Student: The target is an ESAT-6-like protein from Nocardiaceae: MSDELQVEVDRLREAARFVADKAQIIRERVTQLDTTIGKELLADGWQGKAASAYDESWVEWKQGADDIVAALDSSASNLLDAANRYEMWDAETRDAITRAEGQV

The starting antibody Fv is: VH: QVQLVQSGGGVVQPGRSLKLSCLASGYSFTKYYMNWVKQRPGRGLEWIGRIRPKDGETHYNQDFKDRFTISRDKSKNTLYLQMNSLRPEDTAVYYCARLTDSGLDDWGQGTLVTVSS VL: DIQMTQSPSTLSASVGDRVTITCKASENILNYLSWYQQKPGKAPKLLIYGASKLQTGVPSRFSGSGSGTDFTLTISSLQPDDFATYYCGQYFSEARTFGQGTKVEVK

This is the structural model for those sequences.
Amino acid sequence: MSDELQVEVDRLREAARFVADKAQIIRERVTQLDTTIGKELLADGWQGKAASAYDESWVEWKQGADDIVAALDSSASNLLDAANRYEMWDAETRDAITRAEGQV
Amino acid sequence: QVQLVQSGGGVVQPGRSLKLSCLASGYSFTKYYMNWVKQRPGRGLEWIGRIRPKDGETHYNQDFKDRFTISRDKSKNTLYLQMNSLRPEDTAVYYCARLTDSGLDDWGQGTLVTVSS
Amino acid sequence: DIQMTQSPSTLSASVGDRVTITCKASENILNYLSWYQQKPGKAPKLLIYGASKLQTGVPSRFSGSGSGTDFTLTISSLQPDDFATYYCGQYFSEARTFGQGTKVEVK
Repeated sequence: MSDELQVEVDRLREAARFVADKAQIIRERVTQLDTTIGKELLADGWQGKAASAYDESWVEWKQGADDIVAALDSSASNLLDAANRYEMWDAETRDAITRAEGQV
Repeated sequence: QVQLVQSGGGVVQPGRSLKLSCLASGYSFTKYYMNWVKQRPGRGLEWIGRIRPKDGETHYNQDFKDRFTISRDKSKNTLYLQMNSLRPEDTAVYYCARLTDSGLDDWGQGTLVTVSS
Repeated sequence: DIQMTQSPSTLSASVGDRVTITCKASENILNYLSWYQQKPGKAPKLLIYGASKLQTGVPSRFSGSGSGTDFTLTISSLQPDDFATYYCGQYFSEARTFGQGTKVEVK
């Protein structure tokens, strides 16, 4: 097994952890905004047509933010799945891939 | 049929060494990562580390790296755990386990190690 | 290291009960969580991987759910064979870690 392949596996794992950590931070920030804007400000006293329109826009924005966070989680999962797949490959499979690349 | 048959346990005094064995059969030994897991009496599971059998590359739980070494002999389809400077808290059952796409899927029967004066 | 905390530590139940065991990770592990069953004197047995995927040969009364940091193992109708200790384990990080275990025992 080449040292270059193991370094790439390690980099994939580090990237997955980085993305997962960032997704969690963003998720927490969106939750804090939802509490402040969607629950505390709108519920506590900002009313009328302008507040109702803002509430509808906030719901749509929050859905978009949640979708972005889910996409980041999915990206982290894809990176980690790739790293785990390489670690579960036997050396024979990895050797065959390396030989084919060297013969091109 | 996958089988992992363990041996090498026993009672030893503190400060001594012991080498555990795990004989694998029923699959291509070099195709799967092999793991060691510790379980103290009445306690949970603790991952020690794993080895890639084809080239011997290892990765360890930092708690064990100083005193424990994982190795293998490809010609004998055997996984080893070398345990040095044994302490009373090393008293445990030690499992070998094969890593598959599903996780730690096949386990040996466990080997009891007792460290006492 | 990623800490895994199970609740409860011990659970008394009767045959036919719905049993729920929870597992909390100290950081986001996505769905990289497995559940294991262990009976006295036996090696652990893998039940669930990927938080919710049932291992081959495991009865369908076992199910797993959750992602991120909060996970649940459910036994829909406890059978006599299900009295055992259950462990969660994460494999998001290179260093696998396990919960402390939940013993399910006869009420």

Tutor: Every structure and binding outcome here comes from computation, not from experiment.

Student: Numbering each chain sequentially, what does light Y32H do?

Tutor: Light Y32, in CDR-L1, hydrogen-bonds to target S77 and D81 and rests against S77 and L80. With histidine, the modelled interface deteriorates sharply, and no reliable pose emerges. The shorter ring probably cannot span both the polar partners and the leucine.

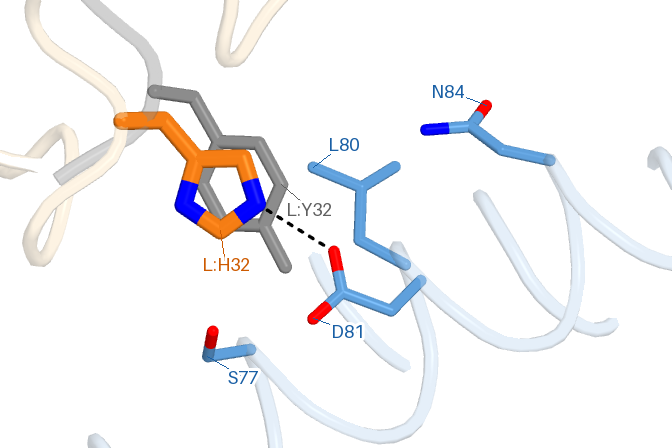
Light Y32H beside target S77, L80 and D81, with the old side chain gray, the new one orange and target residues blue. Dashes in these pictures mark polar contacts in a single prediction; the text goes by what most predictions agree on, which may be fewer bonds.

Student: What about heavy Y33L with light Y32F/F92Q?

Tutor: Heavy Y33 grazes target E87 and M88, light Y32 has the contacts just described, and light F92 lies against target R17 and L80. The modelled interface deteriorates badly, leaving the pose uncertain. Losing a hydroxyl and an aromatic ring could both matter, but their effects cannot be separated.

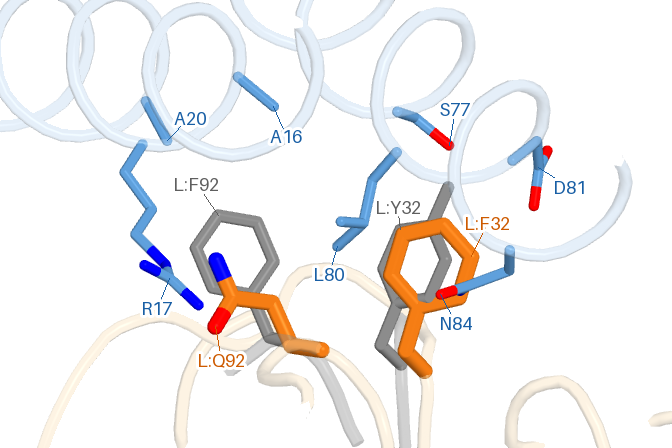
Light Y32F/F92Q near target R17, S77, L80 and D81.

Student: And heavy K31N with light Y91F/F92Y?

Tutor: Heavy K31 only brushes target M88 and E92, light Y91 has no lasting contact, and light F92 covers target R17 and L80. Here the modelled interface deteriorates greatly, with no dependable pose. An added hydroxyl may fit poorly at light 92, though either other mutation could be responsible.

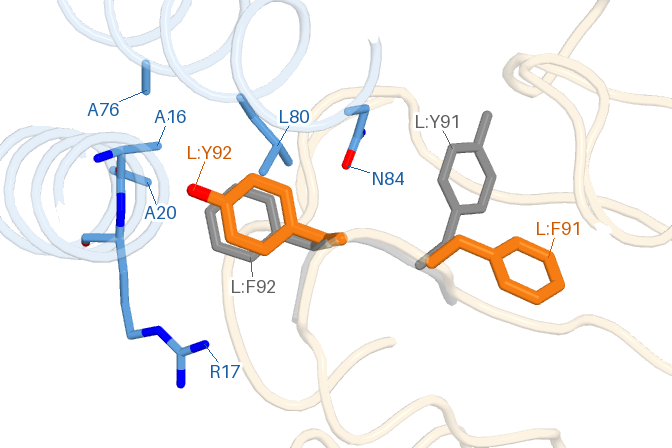
Light Y91F/F92Y, overlaid on the starting pose, near target R17, A20 and L80.

Student: How does heavy L99P fare?

Tutor: Heavy L99, in CDR-H3, makes no consistent contact with the target. The modelled interface deteriorates severely, and the antibody has no clear placement. Contacts do not explain this, but proline restricts the backbone and might distort the loop.

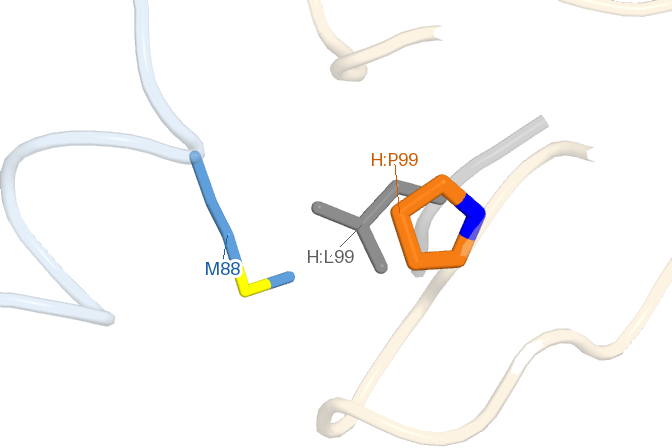
Heavy L99P near target M88.

Student: What happens with heavy T30S/Y33F and light Y32F?

Tutor: Heavy T30 has no regular partner, heavy Y33 skims target E87 and M88, and light Y32 bonds to target S77 and D81. The modelled interface deteriorates steeply, without a trustworthy pose. Phenylalanine cannot make the hydroxyl's hydrogen bonds at light 32, a plausible cause that this mutant does not isolate.

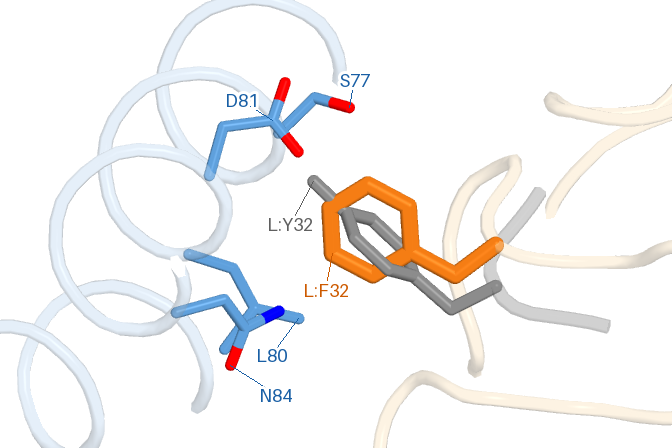
Light Y32F beside target S77, L80 and D81.

Student: And heavy K31P/Y33H with light L30K?

Tutor: Both heavy residues sit at the fringe of the interface, while light L30 nestles against target D73, A76 and S77. The modelled interface deteriorates drastically, and the pose is unresolved. Lysine may suit that snug spot poorly despite the nearby aspartate, or the heavy mutations may upset CDR-H1.

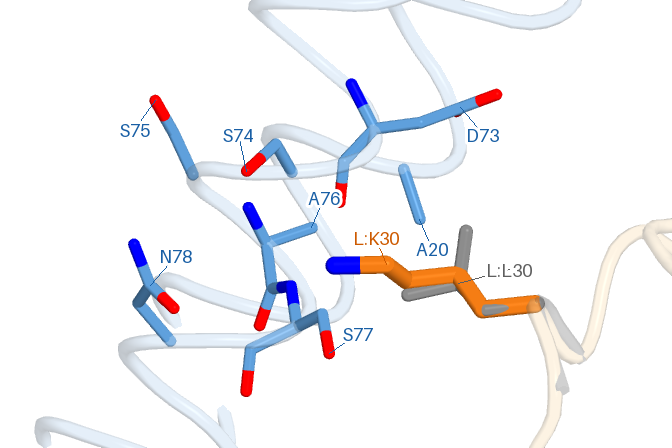
Light L30K, overlaid on the starting pose, near target D73, A76 and S77.

Student: What does heavy Y33M/K54R/E57Y give?

Tutor: Heavy Y33 hardly reaches target E87 and M88. Heavy K54 rests on target A91 and forms a salt bridge with D95, and heavy E57 has no stable contact. The modelled interface improves, making this the running best.

Heavy M33 now packs against target E87. Heavy R54 pairs with target D90 and leans on R94 despite their shared charge, while heavy Y57 finds no steady partner. Elsewhere, heavy R52 is no longer close to target R94, though heavy R50 nears R13. Flexible methionine and arginine may fit this surface better, but no mutation earns the credit alone. All three carry forward.

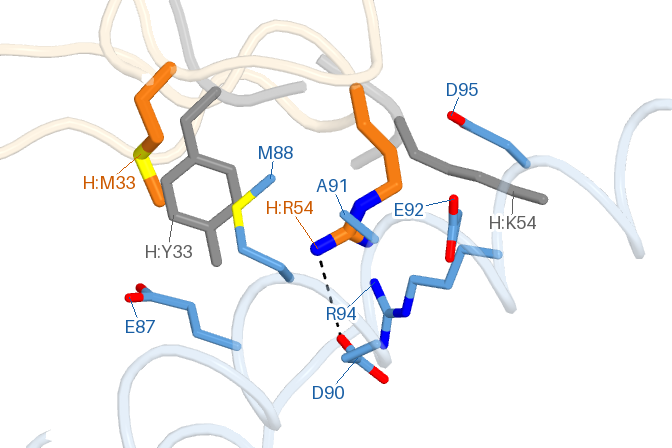
Heavy Y33M/K54R near target E87, D90, A91, R94 and D95.

Student: On that background, what about heavy R52S with light E27Y/N28T?

Tutor: Heavy R52 now hydrogen-bonds to target Q6 and forms a salt bridge with E87. Light E27 sits near the similarly charged target D21. Light N28 bonds to target D73 and the A20 backbone, and touches Q24. The modelled interface deteriorates by a wide margin.

Light Y27 gains a hydrogen bond and packing with target D21, but heavy S52 loses its partners and light T28 merely touches target A20. Light Y32 also loses a bond to target S77, and light E94 leaves R13. The lost polar anchors probably outweigh the one gain.

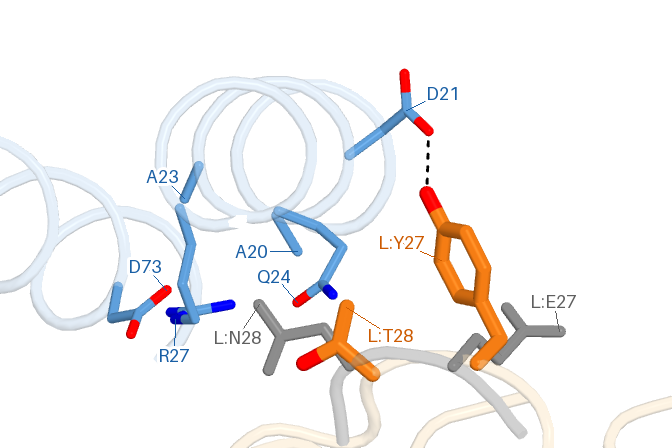
Light E27Y/N28T near target A20, D21, Q24 and D73.

Student: How about heavy M33Y with light Y32W/F92H?

Tutor: Heavy M33 contacts target E87, light Y32 holds S77, L80 and D81, and light F92 lies across R17, A20 and L80. The modelled interface deteriorates heavily, with no convincing pose. Tryptophan may be too bulky and histidine too polar, and the reversion at heavy 33 could contribute too.

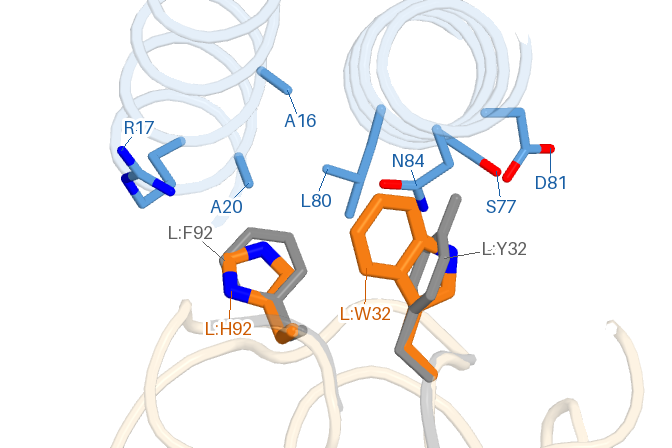
Light Y32W/F92H, overlaid on the running best's pose, near target R17, S77, L80 and D81.

Student: And heavy T30I?

Tutor: Heavy T30 just grazes target D95. The modelled interface is essentially unchanged, so the running best stands. Isoleucine makes the same glancing contact, suggesting that little depends on this side chain.

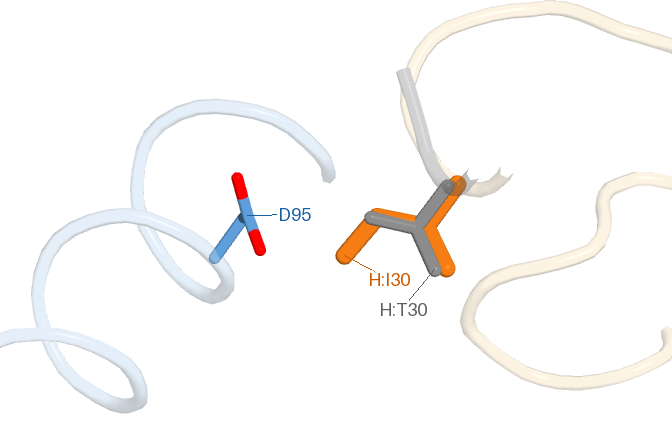
Heavy T30I near target D95.

Student: What comes of light Y32N?

Tutor: The tyrosine bonds to target S77 and D81 while packing on S77 and L80. With asparagine, the modelled interface deteriorates. Only a faint touch on target L80 survives, so polarity seems of little use without reach.

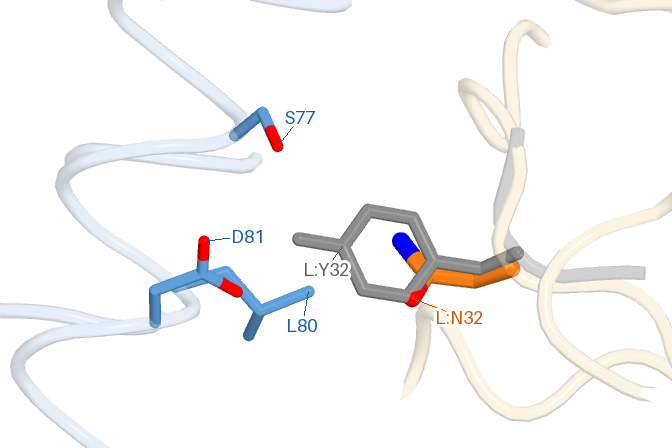
Light Y32N beside target S77, L80 and D81.

Student: What about Y32L on the heavy chain?

Tutor: Heavy Y32, in CDR-H1, only brushes target M88. The modelled interface holds about level, and the mutation is not kept. Leucine brushes the same residue, so the ring appears dispensable. Elsewhere, one like-charge pairing replaces another.

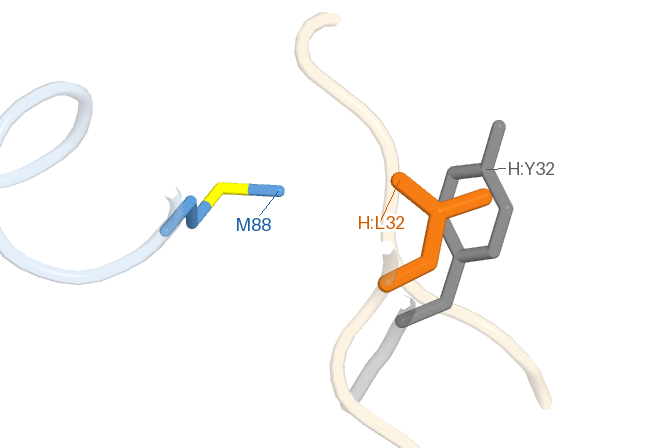
Heavy Y32L near target M88.

Student: And heavy R54A with light N28D/Y32I?

Tutor: Heavy R54 engages target D90 and R94, light N28 bonds to target A20 and D73, and light Y32 to S77 and D81. The modelled interface deteriorates dramatically, and no pose is credible. Alanine and isoleucine give up polar contacts, while aspartate could repel target D73. Any of these might contribute.

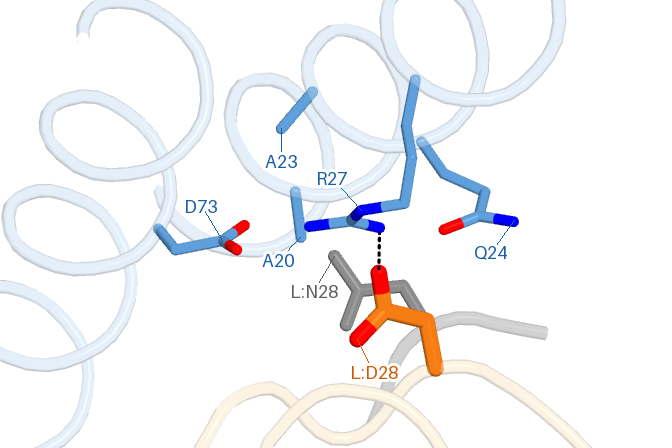
Light N28D near target A20, Q24 and D73.

Student: How does light Y32L do?

Tutor: It replaces the tyrosine that both packs on target L80 and bonds to S77 and D81. The modelled interface deteriorates. Leucine keeps the L80 contact but loses the bonds, although light N31 picks one up with target S77. Nonpolar packing alone seems insufficient here.

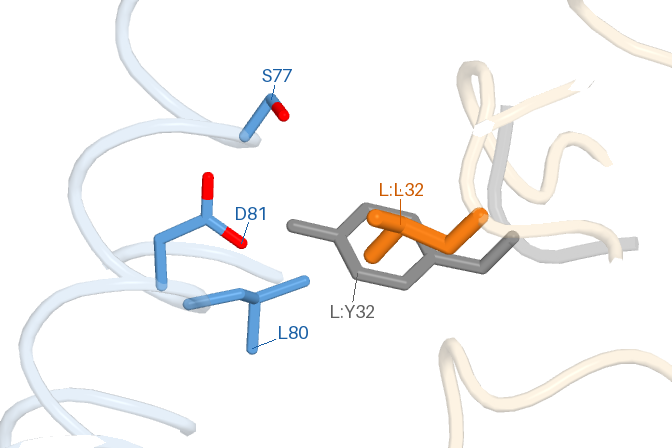
Light Y32L beside target S77, L80 and D81.

Student: What happens with heavy R54I and light N28R/Y32K?

Tutor: Heavy R54 starts out against target D90 and R94, light N28 against A20, Q24 and D73, and light Y32 against S77, L80 and D81. The modelled interface comes out about even, so the running best stays.

Light K32 keeps the bonds to target S77, packs on S77 and L80, and forms a salt bridge with D81. Its long chain and charged tip apparently stand in for tyrosine. Light R28 bonds to target Q24 but approaches the positive R27, and heavy I54 rests on target A91. Heavy D101 gains contact with target R85 and light N31 with S77, while light F92 leaves R17 and A20. Gains and losses may cancel, so no single mutation is shown to be neutral.

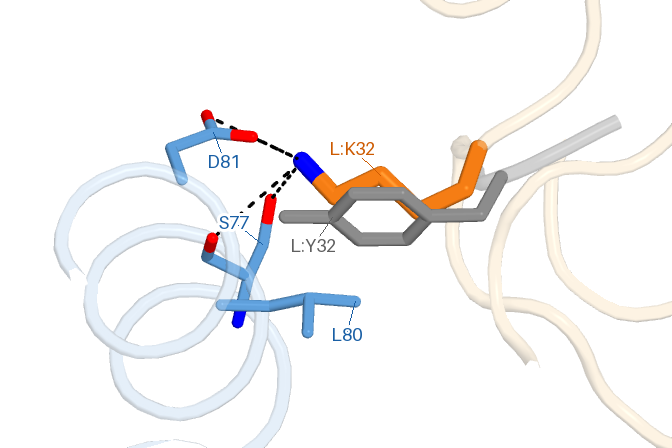
Light Y32K beside target S77, L80 and D81.

Student: And heavy Y57R?

Tutor: Heavy Y57, in CDR-H2, has no persistent contact. There is no appreciable change in the modelled interface, and tyrosine stays. Arginine does bond to and pack against target Q6, but an extra contact at the edge may be worth little.

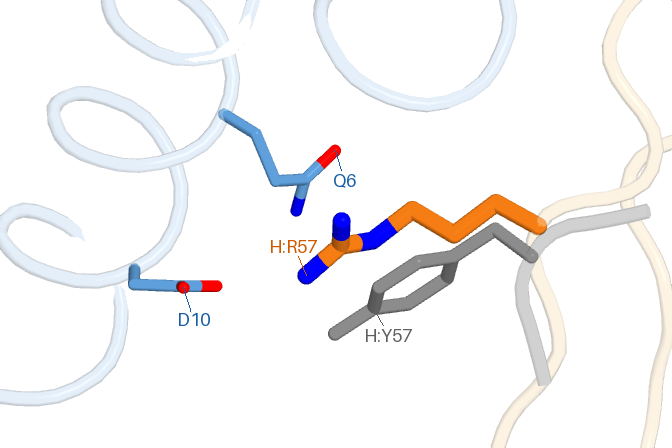
Heavy Y57R near target Q6 and D10.

Student: What does light L30I do?

Tutor: Light L30 sits against target D73, A76 and S77. With isoleucine the modelled interface improves, giving a new running best.

Light I30 keeps target D73 and A76 but leaves S77, and light Y32 loses its bond to the S77 side chain. In exchange, light E27 forms a salt bridge with target R17, the light N28 backbone bonds to R17, and heavy R52 packs on target E87. Branching nearer the backbone may reseat CDR-L1, so the benefit probably comes through other residues.

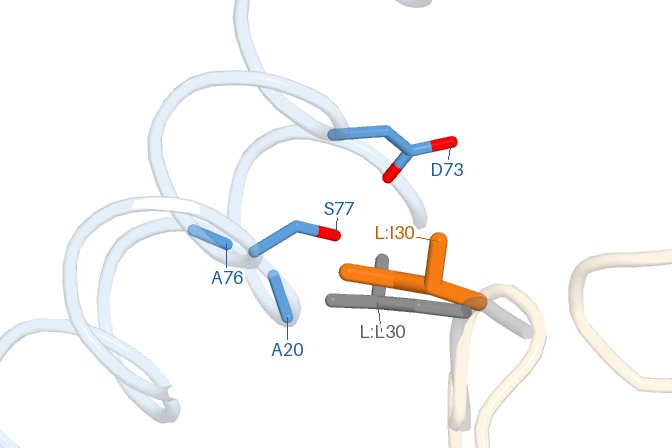
Light L30I near target D73, A76 and S77.

Student: Which design is best overall?

Tutor: The one carrying heavy Y33M/K54R/E57Y and light L30I: VH: QVQLVQSGGGVVQPGRSLKLSCLASGYSFTKYMMNWVKQRPGRGLEWIGRIRPRDGYTHYNQDFKDRFTISRDKSKNTLYLQMNSLRPEDTAVYYCARLTDSGLDDWGQGTLVTVSS VL: DIQMTQSPSTLSASVGDRVTITCKASENIINYLSWYQQKPGKAPKLLIYGASKLQTGVPSRFSGSGSGTDFTLTISSLQPDDFATYYCGQYFSEARTFGQGTKVEVK

Its modelled interface improves greatly on the start, though the prediction is only moderately confident.

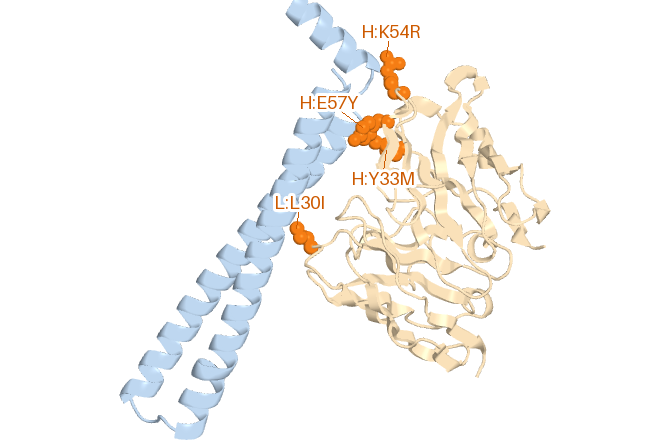
The whole final complex, with the target pale blue, the binder pale orange and side chains that differ from the start as orange spheres.

Student: So what does this target want from a binder?

Tutor: The predictions favor a close light-chain fit against the target's helices. Light 32 needs enough length to pack on target L80, plus a polar tip for S77 and D81. Tyrosine does both, and lysine may. At light 30, isoleucine is preferred to leucine against target D73 and A76. The best design also has light N28 bonding to target R17, A20 and D73, light F92 covering A16, R17, A20 and L80, and light E27 and E94 pairing with target R17 and R13, respectively.

On the heavy chain, the predictions favor surrounding target E87 with positive R50 and R52 and flexible M33, though none is tested alone. Heavy 30, 32 and 57 tolerate the single substitutions tried, and heavy 54 may have some latitude.

They argue against short or purely nonpolar side chains at light 32, and against proline at heavy 99. Replacing light F92 or heavy R52, or putting a negative charge at light 28, also looks risky, although that evidence comes only from combined mutations.